User: The target is an XdhC family protein from Gammaproteobacteria.

Target sequence: MNIFTEAAKLEEQNCPFAMAQIVDSRGSTPRHSAQMLVRADGSIVGTIGGGMVERKVIEESLQALQERKPRLFHGRMARNGADAVGSDCGGAMSVFISGHG

Starting nanobody, numbered sequentially along the chain: EVQLLESGGGEVQPGGSLRLSCAASGFTVSEDFMSWYRQAPGKQREWVSTIVPSGYTLYAESVKGRFTISRDNAKNTLYLQMSSLRAEDTAVYYCAKIEYYYGSGSTSAAKYWGQGTLVTVKP

The two are predicted to dock like this:
Amino acid sequence: MNIFTEAAKLEEQNCPFAMAQIVDSRGSTPRHSAQMLVRADGSIVGTIGGGMVERKVIEESLQALQERKPRLFHGRMARNGADAVGSDCGGAMSVFISGHG
Amino acid sequence: EVQLLESGGGEVQPGGSLRLSCAASGFTVSEDFMSWYRQAPGKQREWVSTIVPSGYTLYAESVKGRFTISRDNAKNTLYLQMSSLRAEDTAVYYCAKIEYYYGSGSTSAAKYWGQGTLVTVKP
Repeated sequence: MNIFTEAAKLEEQNCPFAMAQIVDSRGSTPRHSAQMLVRADGSIVGTIGGGMVERKVIEESLQALQERKPRLFHGRMARNGADAVGSDCGGAMSVFISGHG
Repeated sequence: EVQLLESGGGEVQPGGSLRLSCAASGFTVSEDFMSWYRQAPGKQREWVSTIVPSGYTLYAESVKGRFTISRDNAKNTLYLQMSSLRAEDTAVYYCAKIEYYYGSGSTSAAKYWGQGTLVTVKP
């Protein structure tokens, strides 16, 4: 599903949502350019790369949606966390989040 | 096995209050995105409220100020406190959760629903 098509549908229905977009990345990250739509229940279309940081981005997106204030999220990819496959070599990203609705 | 069991529905007069409960098993309510939805006769199911793992809460505009979502982590139970009820709040109310699987480079999700509890606000 295309995130812009879903966003247009939600706006037509007056359903709230947030948009998250990677605006900067450094080091090894799963994605360097990505967008994600977050619906009010936390469901998503797209991804900003998965991992534990994505949960944080989803929560920040819901805050931006309800507060109707954009947010700039800064996250670092963890190494040697609970995930034994710790393949993210210390990458970092910045995600711009805007609420709509 | 994930189970969501709603209760607390019933008949109420306009302006009245009810508290809905959603007893959860097979997961910890504080670790997932938890929501209430409702479906009025002949209508599509609509989102009512969400509580996120960090405890942040959101509400549909139509219920803001009248409904409060909360959880009791010791009882592993989600609640919806409804007050100032109106005829248009008549619906079957559903508890739902989204379980995310955060992988490297991708995220997948599963959504689970309860069977619903009927709230009737008399005309």

Expert: All structures and outcomes here are computed predictions, not laboratory measurements.

User: What do S35Y and T107D do in the first trial?

Expert: Binder Ser35 grazes target Asp41, while binder Thr107 rests on target Ile44 and hydrogen-bonds to Glu54. The variant is predicted to bind far worse, so the starting design remains the template. No reliable pose emerges. The aspartate may repel Glu54, or the tyrosine may be too bulky.

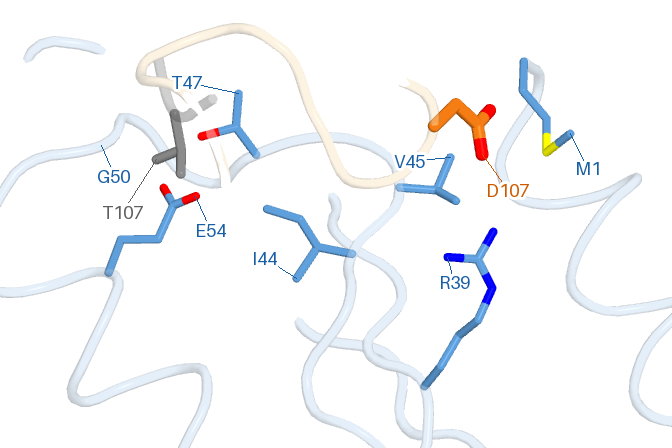
T107D near target Ile44 and Glu54, with the old side chain gray, the new one orange and target residues blue. The close-ups each come from a single predicted structure, whose polar contacts are dashed; some don't hold up in repeat predictions, and the text doesn't count them.

User: What about L58Y with G103S?

Expert: Binder Leu58 lies against target Leu62 and Gln66, and binder Gly103 shares a backbone hydrogen bond with target Gly51. Predicted affinity is much lower, and the binder's placement is uncertain. Either larger side chain could crowd its site.

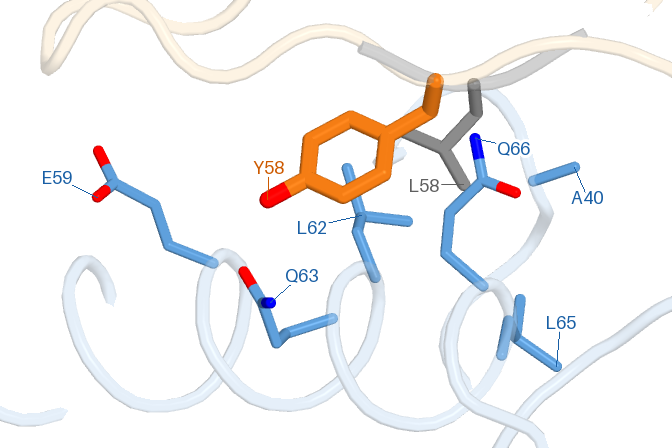
L58Y beside target Leu62, Leu65 and Gln66.

User: And T50R alone?

Expert: Binder Thr50 hydrogen-bonds to the backbone of target Ala40 and touches Asp41. This substitution scores below the template. Arginine bonds to both residues' backbones, but binder Ile98 loses contact with target Asp41 and Ser43, suggesting that the long side chain disturbs nearby packing.

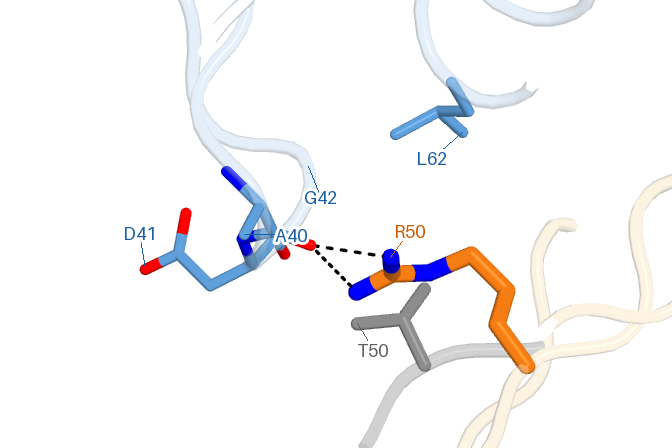
T50R beside target Ala40 and Asp41.

User: How does P53K fare?

Expert: Binder Pro53 sits against target Arg55 and Glu59. Lysine brings a predicted loss. Its positive charge lands near Arg55, and binder Val52 and Ser54 let go of target Glu59. Repulsion, or losing proline's rigidity, may shift CDR2.

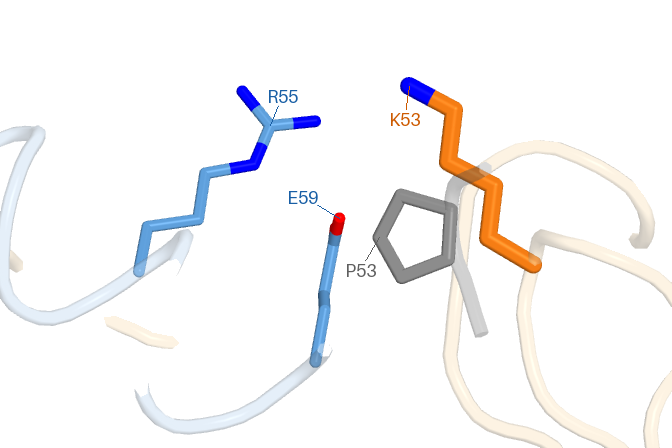
P53K with target Arg55 and Glu59.

User: What happens with G105Y?

Expert: Binder Gly105 makes backbone hydrogen bonds to target Arg31 and Gly49. The variant is predicted to bind better and becomes the template. Tyrosine keeps the Arg31 bond, gives up the Gly49 bond and leans on target Pro30. Aromatic rings pack well against proline, which probably explains the gain.

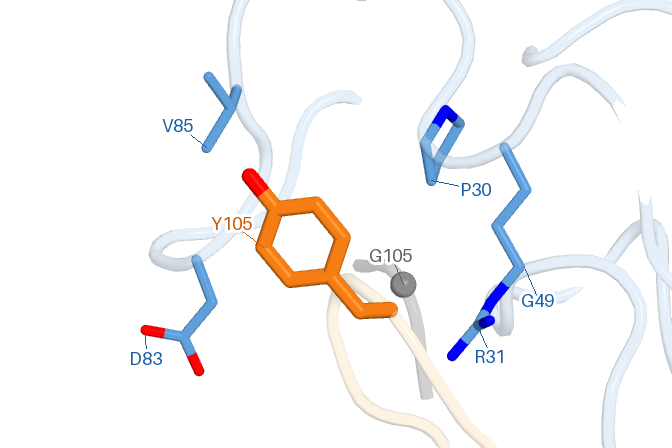
G105Y near target Pro30, Arg31 and Gly49.

User: And its neighbors, S104I and S106T?

Expert: Binder Ser104 brushes target Pro30 and Gly49, while binder Ser106 contacts target Thr47. Predicted affinity is lower. Isoleucine adds no firm contact, threonine only skims target Arg31, Thr47 and Gly50, and binder Trp47 loses target Pro16. The branched side chains may fit this turn poorly.

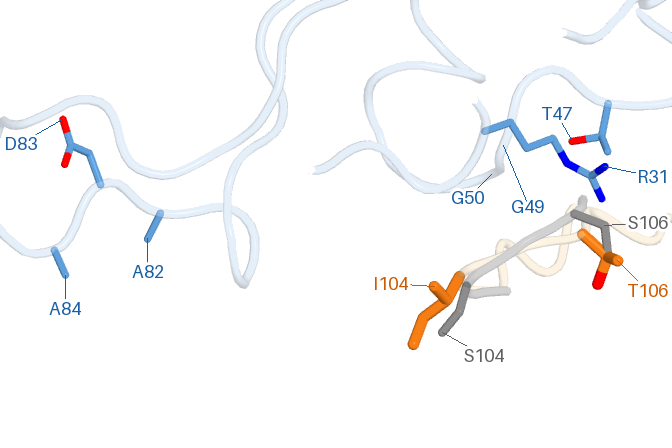
S106T and S104I near target Arg31, Thr47 and Gly49.

User: What does T50D do?

Expert: It replaces the binder threonine that meets target Ala40 and Asp41. The predicted loss is large, with no dependable pose. A negative charge next to Asp41 is the likely cause.

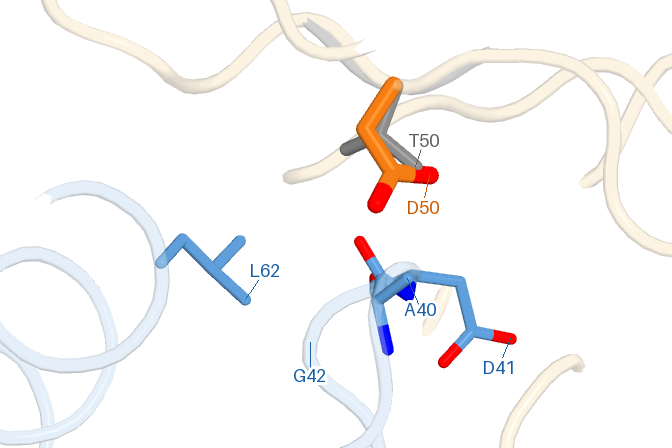
T50D beside target Ala40 and Asp41.

User: How about V52R?

Expert: Binder Val52 touches target Glu59. The variant scores about level with the template and is not kept. Arginine hydrogen-bonds to target Gln63 and the Glu59 backbone, and lies along Leu62 and Gln63. The cost of ordering a flexible side chain may cancel those additions.

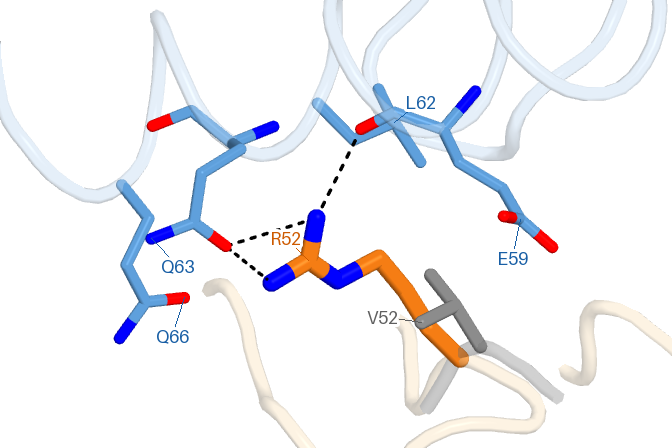
V52R with target Glu59, Leu62 and Gln63.

User: What comes of I98H with Y105R?

Expert: Binder Ile98 contacts target Ser43, and binder Tyr105 engages target Pro30 and Arg31. This pair scores far below the template and cannot be placed reliably. Arginine might repel Arg31, or histidine might pack less well than isoleucine.

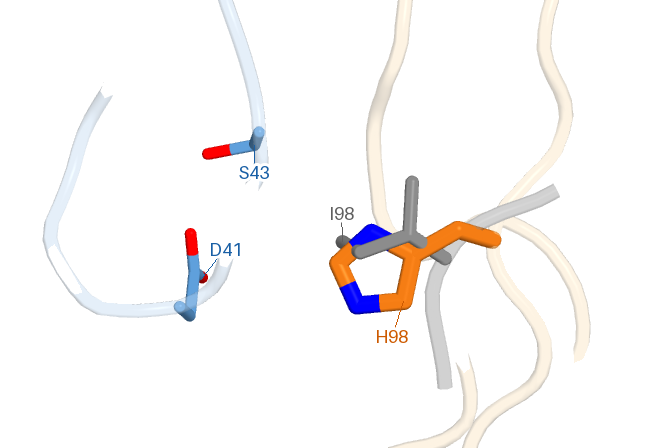
I98H near target Asp41 and Ser43.

User: And Y102F with A109F?

Expert: Binder Tyr102 covers target Gly51, Glu54 and Arg55, whereas binder Ala109 has no consistent partner. Predicted affinity is higher, and both substitutions enter the template. Binder Phe102 keeps the same contacts, Phe109 reaches target Ser43 and Ile44, and binder Tyr100 settles against target Gly42. The added packing at 109 plausibly helps, though this trial cannot separate the two changes.

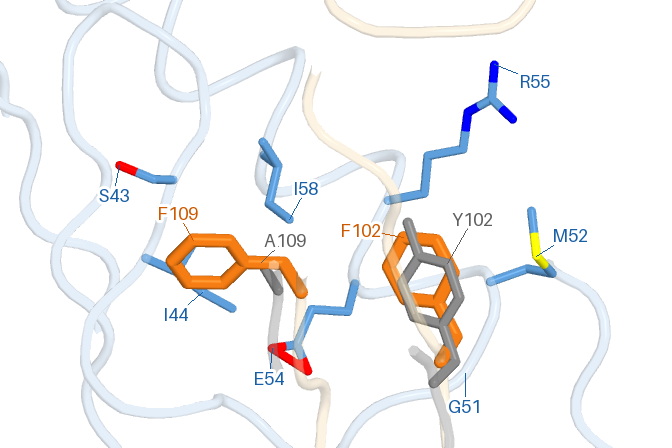
Y102F and A109F with target Ser43, Ile44, Glu54 and Arg55.

User: What is the effect of T50Q?

Expert: Binder Thr50 still meets target Ala40 and Asp41. With glutamine, the design is predicted to bind worse. It bonds to both backbones, and binder Ile98 and Phe102 pick up contacts, but others disappear, including binder Gly103's bond to target Gly51. As with arginine, extra length seems to unsettle the fit.

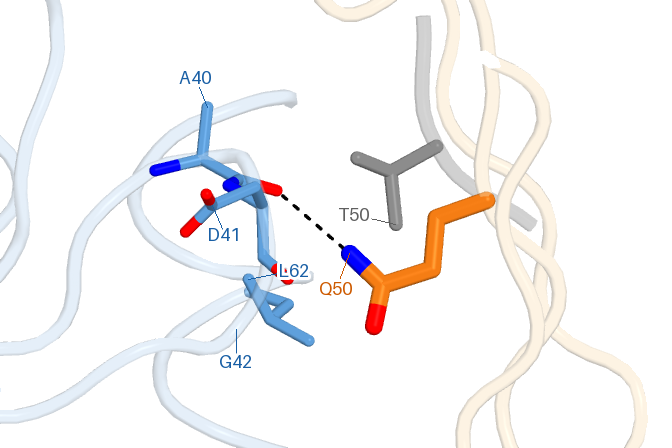
T50Q beside target Ala40 and Asp41.

User: And F109D?

Expert: Binder Phe109 rests on target Ser43 and Ile44. Predicted affinity is far lower. Aspartate finds no lasting partner, and binder Trp47, Gly103 and Tyr105 each lose a contact. The ring probably braces CDR3 in a way a small, charged group cannot.

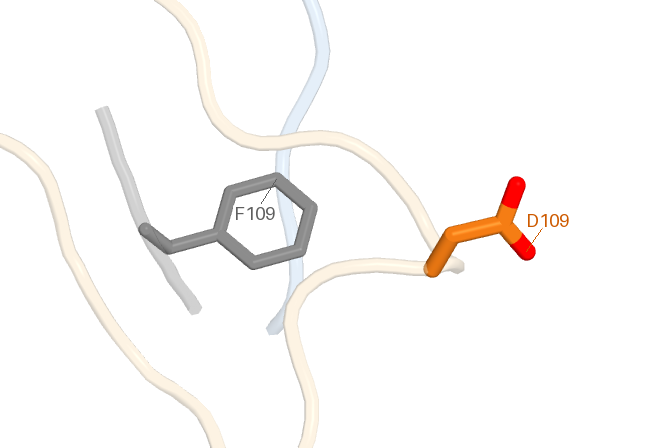
F109D on the binder.

User: How do S106Q and K111E fare?

Expert: Binder Ser106 touches target Thr47, and binder Lys111 forms a salt bridge with target Asp41. The result is a predicted loss. Glutamine retains the Thr47 contact, but glutamate faces Asp41 with a like charge, the more likely culprit.

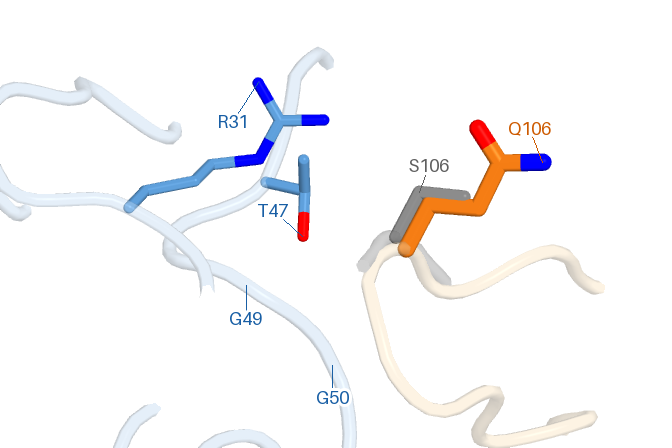
S106Q near target Arg31 and Thr47.

User: What about Y100W with Y105T?

Expert: Binder Tyr100 bonds to the backbone of target Gly42 and touches Gly42 and Ile58, while binder Tyr105 meets target Pro30 and Arg31. The variant scores below the template. Both replacements preserve these contacts, which therefore do not explain the loss.

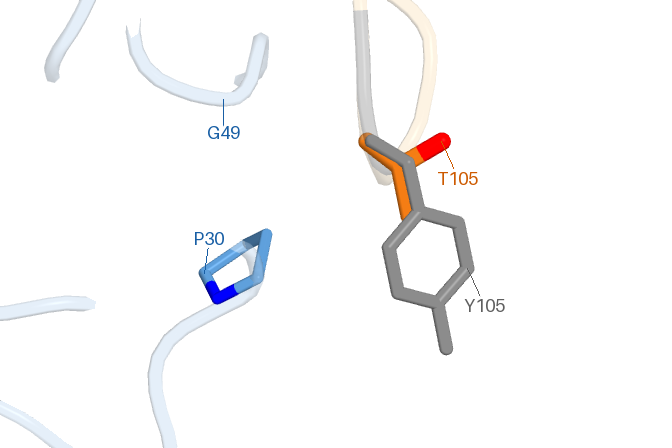
Y105T near target Pro30 and Gly49.

User: And Y56Q with F102Y?

Expert: Binder Tyr56 lies on target Gln63 and Gln66, and binder Phe102 on target Gly51, Glu54 and Arg55. Predicted affinity is essentially unchanged, and the template stays. Glutamine touches Gln63 and hydrogen-bonds to Gln66, while tyrosine keeps phenylalanine's contacts. Either ring appears acceptable at 102, hinting that binder Phe109 drives the earlier paired gain.

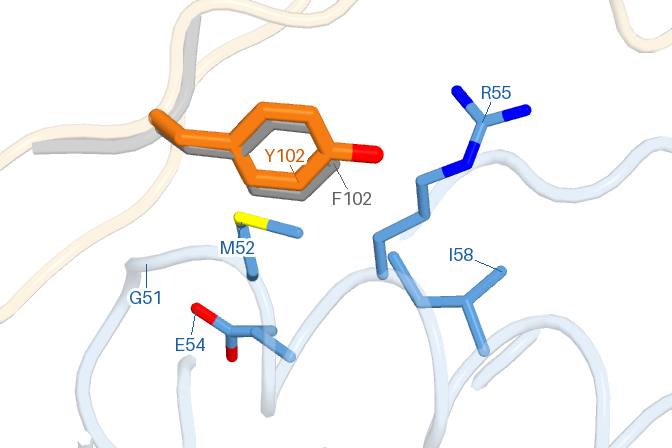
F102Y with target Gly51, Glu54 and Arg55.

User: What do S54K and L58N do?

Expert: Binder Ser54 hydrogen-bonds to target Glu59, and binder Leu58 contacts target Leu62 and Gln66. The pair gives a predicted gain and joins the template. Lysine lies against Glu59 and bonds to it through its own backbone. Asparagine bonds to the backbones of target Leu62 and Gln66 and touches Leu65 and Gln66, while binder Tyr56 gains a bond to target Gln63. CDR2 seems to fit the helix more closely, though neither substitution can take sole credit.

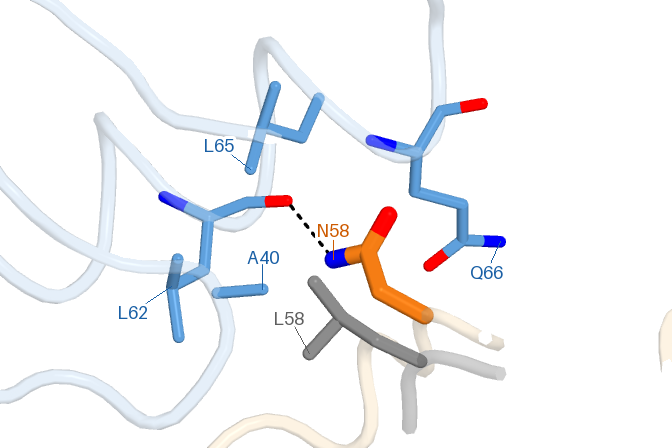
L58N beside target Leu62, Leu65 and Gln66.

User: How about T50S with N58E?

Expert: Binder Thr50 bonds to the target backbone at Ala40, and binder Asn58 does so at Leu62 and Gln66. The variant is predicted to bind much worse, with no trustworthy pose. Glutamate cannot donate hydrogen bonds as asparagine does, and serine lacks threonine's methyl group. Either could matter.

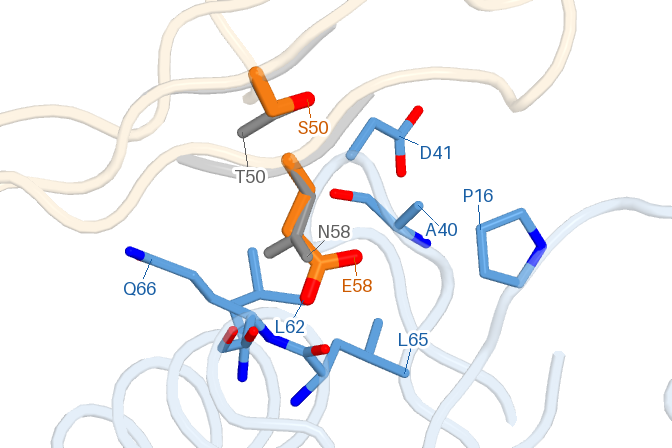
N58E and T50S near target Ala40, Asp41, Leu62 and Gln66.

User: And F33Y with Y100D?

Expert: Binder Phe33 nestles against target Ile58, Glu59 and Leu62, and binder Tyr100 spans target Gly42 and Ile58. The predicted loss is large, leaving the pose unresolved. Adding a hydroxyl and swapping a ring for a charge may each be costly on this hydrophobic patch.

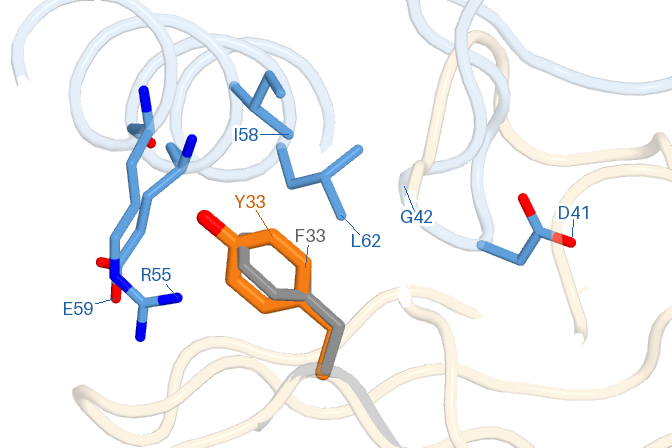
F33Y with target Ile58, Glu59 and Leu62.

User: Which design ranks highest overall?

Expert: The template carrying S54K, L58N, Y102F, G105Y and A109F. It has a confidently modelled interface and is predicted to bind far better than the start.

Final sequence: EVQLLESGGGEVQPGGSLRLSCAASGFTVSEDFMSWYRQAPGKQREWVSTIVPKGYTNYAESVKGRFTISRDNAKNTLYLQMSSLRAEDTAVYYCAKIEYYFGSYSTSFAKYWGQGTLVTVKP

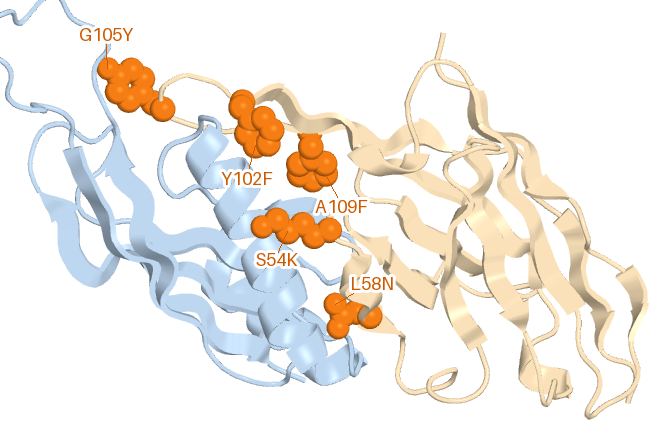
The final complex, with the target pale blue, the binder pale orange and the substituted side chains as orange spheres.

User: What does this target want from a binder?

Expert: The predictions favor aromatic packing around a polar anchor. The binder's rings each have a place on the target: Phe33 and Tyr100 at target Ile58, Phe102 at target Gly51, Glu54 and Arg55, Tyr105 at target Pro30, and Phe109 at target Ser43 and Ile44.

The anchor is target Asp41, surrounded by binder Tyr37, Trp47, Ile98, a positive Lys111 and a compact Thr50, which scores above every replacement tried. Along the target helix, the predictions favor binder Lys54 and Asn58 together, with binder Thr107 bonding to target Glu54.

They disfavor acidic side chains near target Asp41 or Glu54, lysine in place of binder Pro53, long side chains at binder position 50 and aspartate at 109. Extra hydrogen bonds alone do not ensure higher predicted affinity, especially when existing packing is lost.